# A helical minibinder against a Kiloniellaceae anti-sigma factor antagonist

The starting design was a 90-residue minibinder with three helices, and its target was an anti-sigma factor antagonist from Kiloniellaceae. Every structure and binding outcome here is a prediction, with no experimental measurement behind it.

Target sequence: MEYDIGANGSGTVCHLSADLTFNDHEAFRAMLDDAVAQASGEIVLDLSKLEFIDSAGMGMLLVAQERSQSEGWSLAIDKPQGQVQKMLELAKLGQVVTIRS

Starting design: SAADEAYELFKMFIKNAKKAAKIIDKLDKDDEEDIKEARKLEKKLLKLLEDSSEAIDKADKDDDDKEELQELQQEIISKHIKLFVKFVRQ

The predicted pose of the binder on its target:
């Protein structure tokens, strides 16, 4: 997984690329820690350039949602594409996490 | 039938998901062979999931099994994801 963090109005946007898989769990946590440190409002995960996600990656998204509720910030997932979009739909993550196209 | 095919793919998914869970339970981040095996199993699991989706889509839309298969598919993937949630929380 590769990422960069930018601002989006009153919140933070994390732009993810490459793959979000089992190996990326520490990097994903570090990314969230950095994003939370920069803003306290909404954190957006921009998945428009993410090419692949596996079950562990989806687990990371669920943990991020749990963390947002516990810490008092909100999470949104933007623009999943291709394989990533298909996986999020099959697992019905949209019932738990806000997913925007 | 397409429904029978989907049930067989679910059985294969569950069997391989148990293998993956055993590897992940003791996985060391520096063990490149175990990491490679875990990734290979996950690719297999995702392919089985895609194939089961195709089989479900081929099922007759008036077939009561189609809705049951869709619900079962969601249960299987959700259970598998929850195993990773426990690991990822660490």

The binder's third helix lay along the target helix running from Ser55 to Glu66, and also reached the target's Ala91 and Lys92. The second helix covered the target's Phe52, Asp54, Ser55 and Met87. The first helix and the loop after it rested against the target's Phe22.

## The third helix and its neighbors

Trial 1 changed the binder's phenylalanine 84 to leucine. The ring had sat against the target's Phe22, Ser55 and Ala56. The modelled interaction got stronger, and this became the best design so far. Leu84 kept Ser55 and Ala56 but let go of Phe22. Farther along the binder, Val88 gained the target's Ala56 and Arg89 its Val63, while Val85 lost its Leu62. A slimmer side chain may have let the helix settle more comfortably.

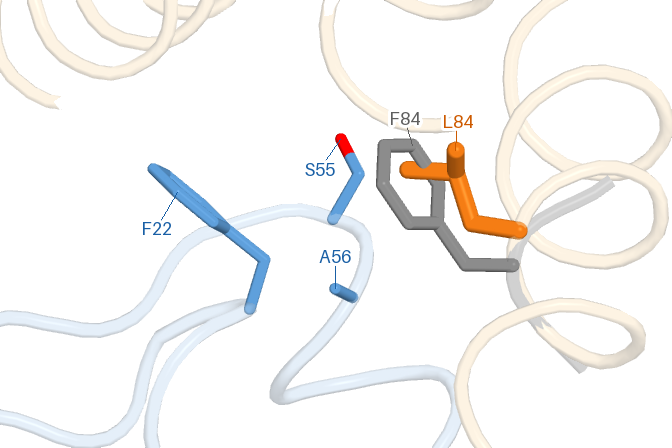
Phenylalanine 84 to leucine beside the target's Phe22, Ser55 and Ala56, with the old side chain gray, the new one orange and target residues blue. Each close-up shows one of several predicted models, with close polar atoms joined by dashes; some don't hold up in repeat predictions, and the text doesn't count them.

Trial 2 swapped isoleucine 77 to lysine and isoleucine 81 to lysine. The first had touched the target's Ala91, the second its Ser55 and Met58. The variant ranked far worse and was dropped. It could not be placed reliably on the target, probably because burying charge on this largely nonpolar surface is costly.

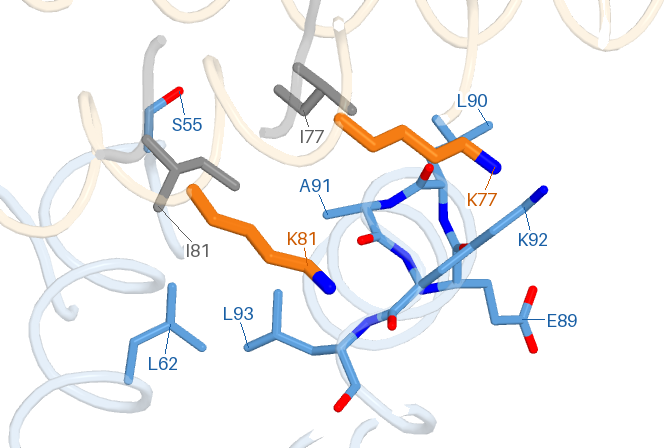
Isoleucines 77 and 81 to lysine, overlaid on the earlier pose near the target's Ser55, Leu62 and Ala91.

Trial 3 took lysine 43 to arginine in the second helix, where the lysine had leaned on the target's Phe52. The ranking was essentially unchanged, so the lysine stayed. Arginine made the same contact, suggesting that either long, basic side chain could cover the ring.

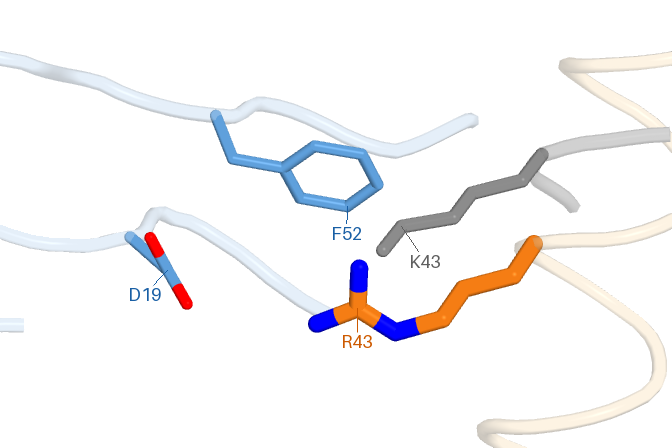
Lysine 43 to arginine, with the target's Asp19 and Phe52.

Trial 4 combined glutamate 50 to tyrosine, arginine 89 to threonine and glutamine 90 to glutamate. Arg89 had formed a salt bridge with the target's Glu66, touched its Val63 and made a backbone hydrogen bond to its Arg29. Glu50 had only grazed the target's Lys86, and Gln90 its His25 and Arg29.

The result was expected to be a much weaker binder and was set aside. Tyr50 lay against the target's Lys86, but Thr89 kept only Val63, and the binder's Phe87 lost the target's Phe22 and His25. Losing the salt bridge plausibly contributed, although no swap was tested alone.

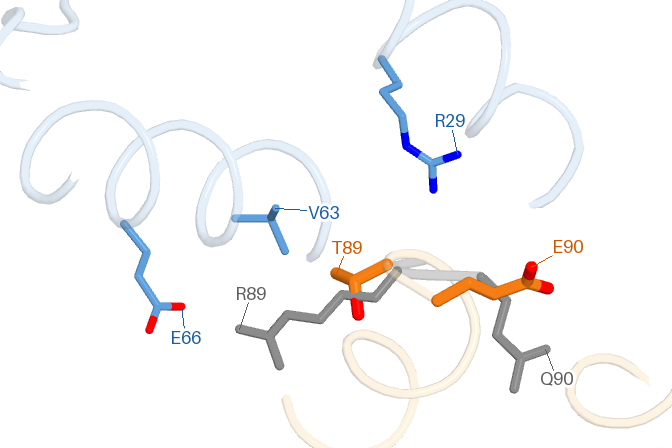
Arginine 89 to threonine and glutamine 90 to glutamate, with the target's Arg29, Val63 and Glu66.

Trial 5 brought together leucine 49 to glutamate, glutamate 50 to aspartate and phenylalanine 87 to tryptophan. The first two residues had brushed the target's Leu90 and Lys86, respectively, and Phe87 had rested on its Phe22 and His25. This design ranked much worse and went no further. No dependable pose emerged, so the contacts offered no explanation, though a new charge near the target's Leu90 was one possibility.

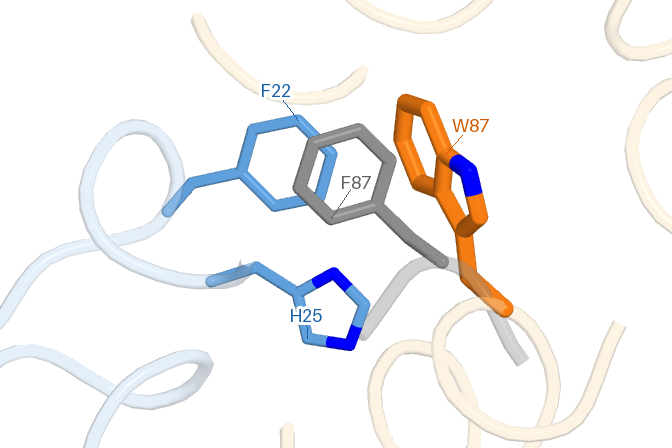
Phenylalanine 87 to tryptophan, with the target's Phe22 and His25.

In trial 6 the swaps were leucine 49 to tyrosine, isoleucine 77 to tryptophan and arginine 89 to glutamine. These residues had supplied a faint touch on the target's Leu90, packing against its Ala91 and the salt bridge to its Glu66. The modelled interaction got far weaker, and none was kept. The binder's placement became uncertain, perhaps through crowding by the rings, loss of the charge pair, or both.

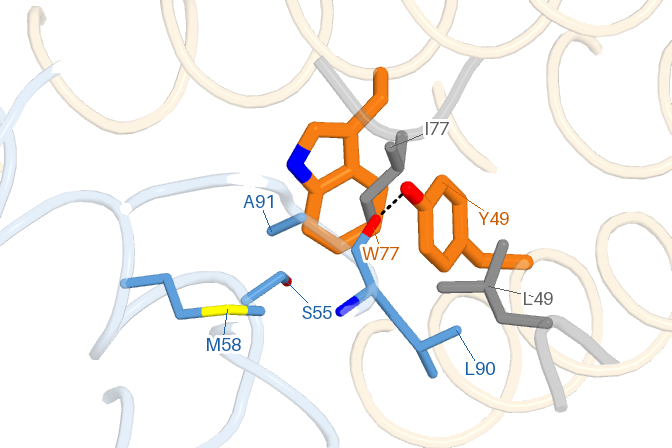
Isoleucine 77 to tryptophan and leucine 49 to tyrosine, with the target's Met58, Leu90 and Ala91.

## The surface around the target's Ser55

Trial 7 changed lysine 29 to asparagine and glutamate 42 to asparagine. Lys29, in a binder loop, had formed a salt bridge with the target's Glu26. Glu42 had hydrogen-bonded to both the side chain and backbone of the target's Ser55, while lying close to the like-charged Asp54.

The pair ranked far worse and was discarded. Asn29 made a hydrogen bond in place of the salt bridge, and Asn42 touched Asp54 but lost both bonds to Ser55. Those bonds may have been worth more than relief from the charge repulsion, though the loop swap could also have mattered.

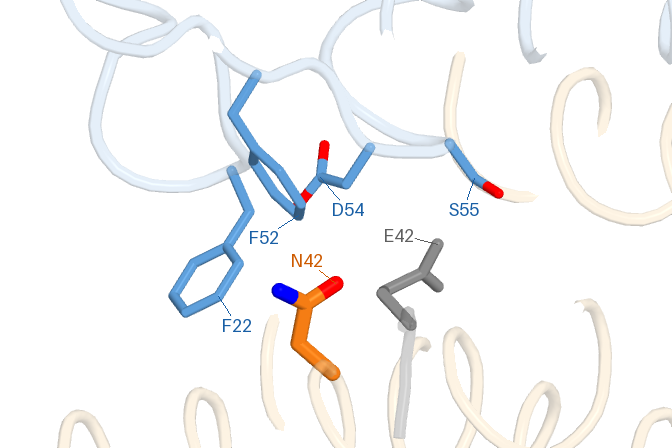
Glutamate 42 to asparagine, with the target's Phe52, Asp54 and Ser55.

Trial 8 paired isoleucine 77 to leucine with isoleucine 81 to tryptophan, replacing residues that had met the target's Ala91, Ser55 and Met58. A much weaker binder was predicted, and the best design so far stood. There was no trustworthy pose to inspect, but tryptophan seemed the likelier cause, since its rigid double ring needs far more room than isoleucine.

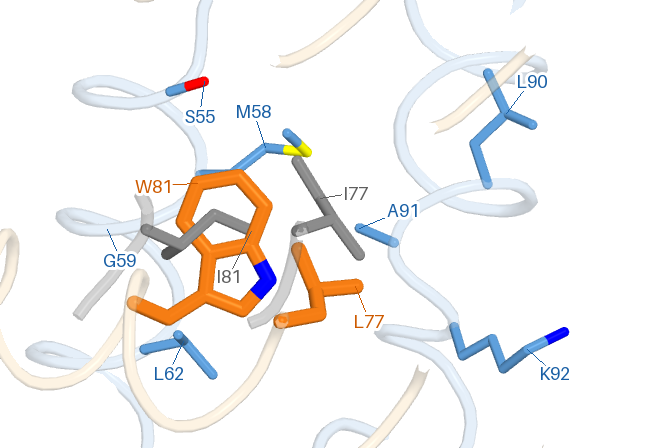
Isoleucine 81 to tryptophan and isoleucine 77 to leucine, with the target's Ser55, Met58, Leu62 and Ala91.

Trial 9 made three swaps: leucine 46 to glutamate, leucine 49 to valine and histidine 80 to asparagine. Leu46 had packed against the target's Met87, Leu49 had skimmed its Leu90, and His80 had touched its Ser55. The design ranked far worse and was not carried forward.

Glu46 and Asn80 each hydrogen-bonded to the target's Ser55, but Glu46 left Met87 and sat near the negative Asp54. Val49 made no lasting contact, and the binder's Leu27 and Ala38 came off the target's Phe22. The new hydrogen bonds apparently could not make up for the lost nonpolar packing.

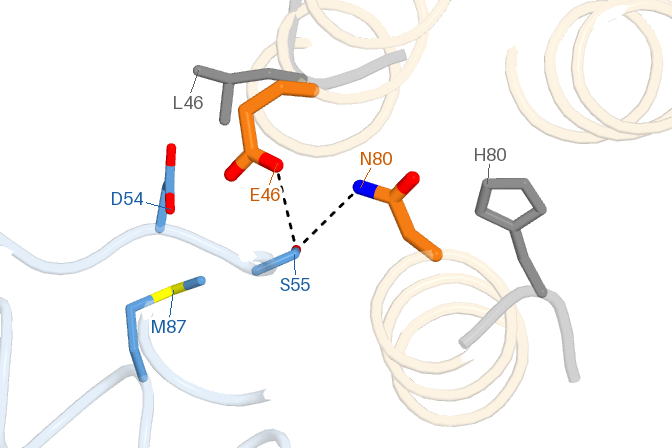
Leucine 46 to glutamate and histidine 80 to asparagine near the target's Asp54, Ser55 and Met87, with the old binder laid onto the new pose.

Trial 10 changed leucine 84 to isoleucine, phenylalanine 87 to methionine and valine 88 to alanine. Leu84 had covered the target's Ser55 and Ala56, and Phe87 its Phe22 and His25. Val88 had touched its Ala56 and Met60, with a backbone hydrogen bond to Arg29. The modelled interaction weakened sharply, and the swaps were dropped.

The binder shifted, carrying Ile84 over to the target's Met58, Gly59 and Leu62. Ala88 met the target's Gly59 and His25, Met87 held no steady contact, and the binder's Leu27 and Ala38 left the target's Phe22. Together, the reshaped and smaller side chains may have failed to hold the helix in place.

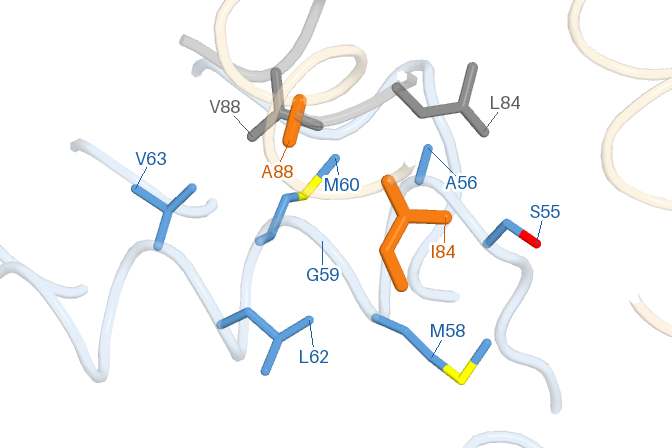
Valine 88 to alanine and leucine 84 to isoleucine, along the target's Ser55, Ala56, Gly59 and Met60.

Trial 11 tried glutamate 42 to histidine with histidine 80 to tyrosine. Both original residues had contacted the target's Ser55, the glutamate through hydrogen bonds. The variant ranked much worse and was abandoned. Its pose was unreliable, so any reason was tentative: histidine may not have replaced the carboxylate's bonds, or tyrosine may have crowded the site.

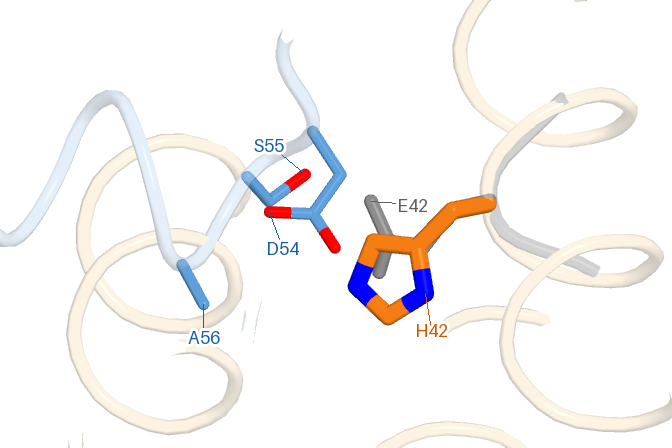
Glutamate 42 to histidine, overlaid on the earlier pose beside the target's Asp54, Ser55 and Ala56.

## The surface from the target's Phe22 to Lys92

Trial 12 swapped isoleucine 81 to methionine and valine 88 to isoleucine. Ile81 had touched the target's Ser55 and Met58, and Val88 its Ala56, Met60 and Arg29. The design was expected to be a stronger binder and became the best design so far.

Met81 kept its contacts and extended to the target's Leu62, Ala91 and Leu93. Ile88 added packing against the target's His25 and moved its backbone hydrogen bond there from Arg29, although the binder's Phe87 lost the target's Phe22 and His25. Fuller nonpolar packing probably helped, but the credit could not be divided.

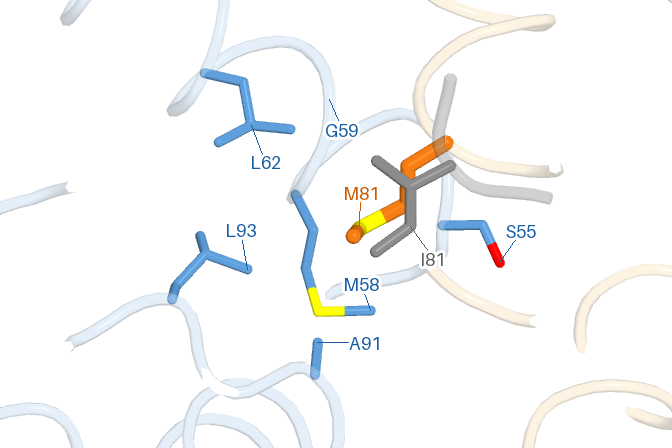
Isoleucine 81 to methionine among the target's Met58, Leu62, Ala91 and Leu93.

Trial 13 changed alanine 38 to isoleucine and glutamine 74 to leucine, at positions that had touched the target's Phe22 and Lys92, respectively. It ranked better, and both swaps were carried forward. Ile38 stayed on Phe22, while Leu74 covered Ala91 as well as Lys92. The binder's Arg39 gained the target's Asn23 and Leu84 reached its Phe22, though Glu50 lost a salt bridge to its Lys86. Extra hydrophobic surface at both edges of the interface was a likely explanation.

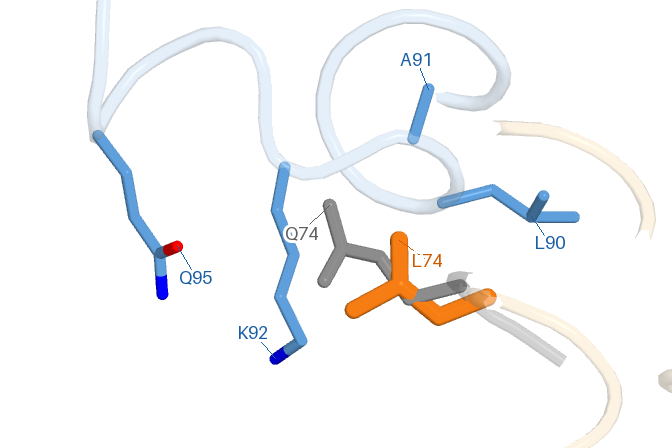
Glutamine 74 to leucine, with the target's Leu90, Ala91 and Lys92.

Trial 14 took glutamine 73 to arginine and isoleucine 77 to tyrosine. Both had been lying against the target's Leu90. The modelled interaction got much weaker, so the best design so far was retained. No convincing pose was found. As in trial 6, a ring at position 77 may have been too bulky, though the arginine could not be ruled out.

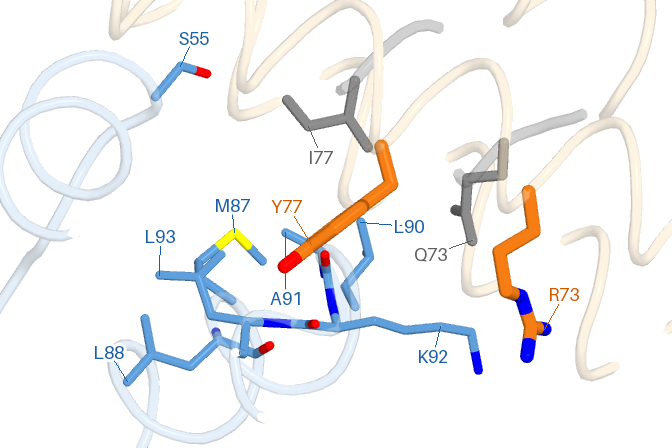
Isoleucine 77 to tyrosine and glutamine 73 to arginine, overlaid on the earlier pose near the target's Met87, Leu90 and Ala91.

Trial 15 swapped leucine 46 to methionine and leucine 84 to methionine. Leu46 had contacted the target's Phe52, Asp54 and Met87, and Leu84 its Phe22, Ser55 and Ala56. This ranked better and took over as the best design so far. Both methionines kept those contacts, and Met46 added Ser55. The binder's Leu49 and Glu50 gained the target's Met87 and Ile77 its Met58, while Leu49 and Gln73 left its Leu90. Flexible, unbranched side chains may have followed the surface more closely.

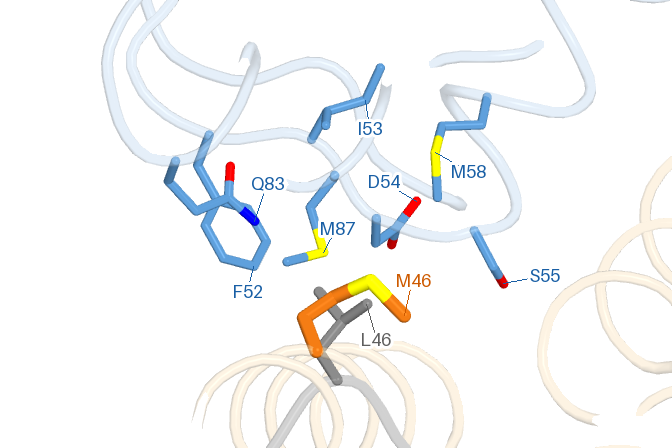
Leucine 46 to methionine, with the target's Phe52, Asp54, Ser55 and Met87.

Trial 16 combined leucine 74 to valine with phenylalanine 87 to tryptophan. Leu74 had covered the target's Ala91 and Lys92, and Phe87 was by then back on its Phe22. The modelled interaction stayed about level, and neither swap was adopted. Val74 lost Ala91 while Trp87 added His25, so the effects may have offset each other. Tryptophan's acceptability here also suggested that the trouble in trial 5 lay at binder position 49 or 50.

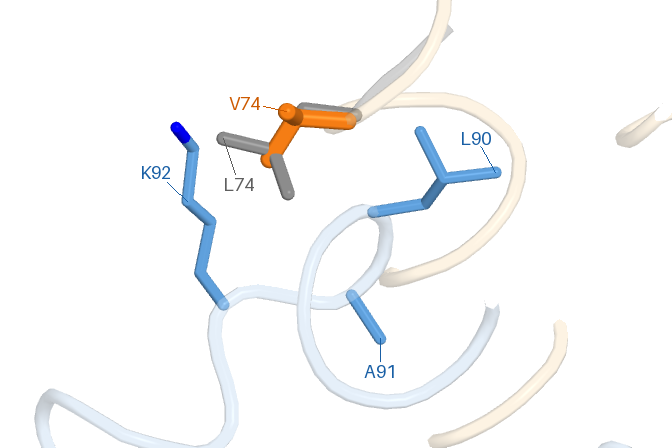
Leucine 74 to valine, with the target's Leu90, Ala91 and Lys92.

Trial 17 changed arginine 39 to leucine, isoleucine 77 to leucine and methionine 81 back to isoleucine. Arg39 had hydrogen-bonded to the target's Asn23, and Ile77 had touched its Met58 and Ala91. Met81 had spanned its Ser55, Met58, Leu62, Ala91 and Leu93. A stronger binder was predicted, and all three swaps were kept.

Leu39 packed against the target's Phe22 and Asn23, Leu77 lay on its Leu90 and Ala91, and Ile81 retained only Ser55 and Met58. Added cover for Phe22 may have helped, and the longer reach of methionine 81 appeared dispensable. Leucine's presence at 77 further implicated the tryptophan in trial 8.

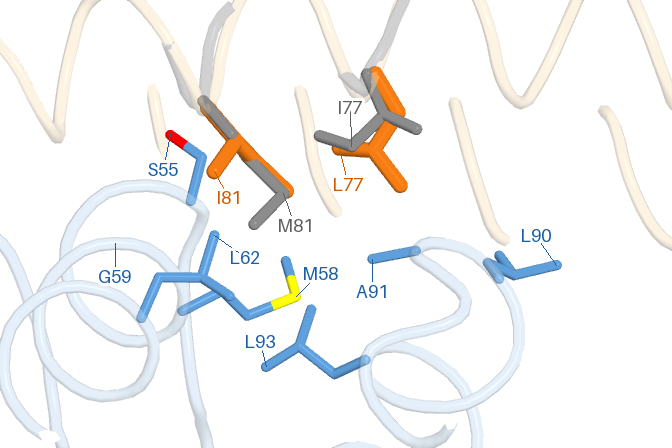
Methionine 81 to isoleucine and isoleucine 77 to leucine, with the target's Ser55, Met58, Leu90 and Ala91.

## The whole interface

The design from trial 17 was the best overall. It ranked far better than the start, and its interface was predicted with confidence. It differed from the start by Ile38, Leu39, Met46, Leu74, Leu77, Met84 and Ile88.

Final design: SAADEAYELFKMFIKNAKKAAKIIDKLDKDDEEDIKEILKLEKKLMKLLEDSSEAIDKADKDDDDKEELQELQLEILSKHIKLMVKFIRQ

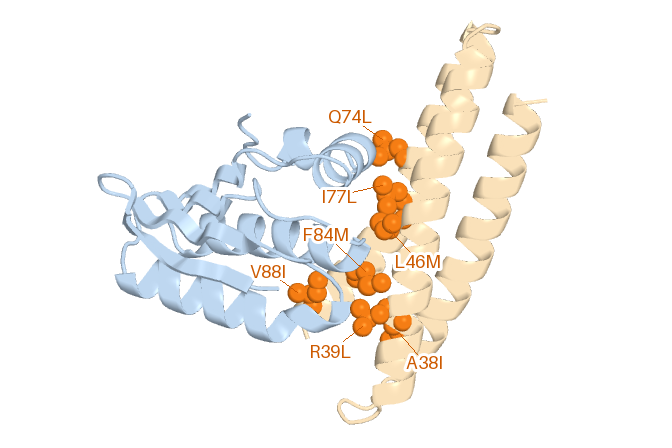
The final complex, with the target pale blue, the binder pale orange and the side chains that differ from the start as orange spheres.

The predictions favored a mostly aliphatic binder face. Along the target helix beginning at Ser55, that meant isoleucine or methionine at binder position 81, leucine or methionine at 84, valine at 85 and isoleucine at 88. Binder positions 24, 27, 38, 39 and 87 surrounded the target's Phe22 with nonpolar side chains. Methionine at 46 bridged the target's Phe52 and Met87, and leucines at 74 and 77 covered its Leu90 to Lys92.

The favored designs also kept their polar anchors: the binder's Glu42 and His80 at the target's Ser55, and its Arg89 paired with the target's Glu66. The predictions argued against replacing those anchors, putting charge at binder positions 46, 49, 77 or 81, placing large rings at 77 or 81, and shrinking 88. Each of these cautions came from swaps made in combination, so none established the cost of a single residue.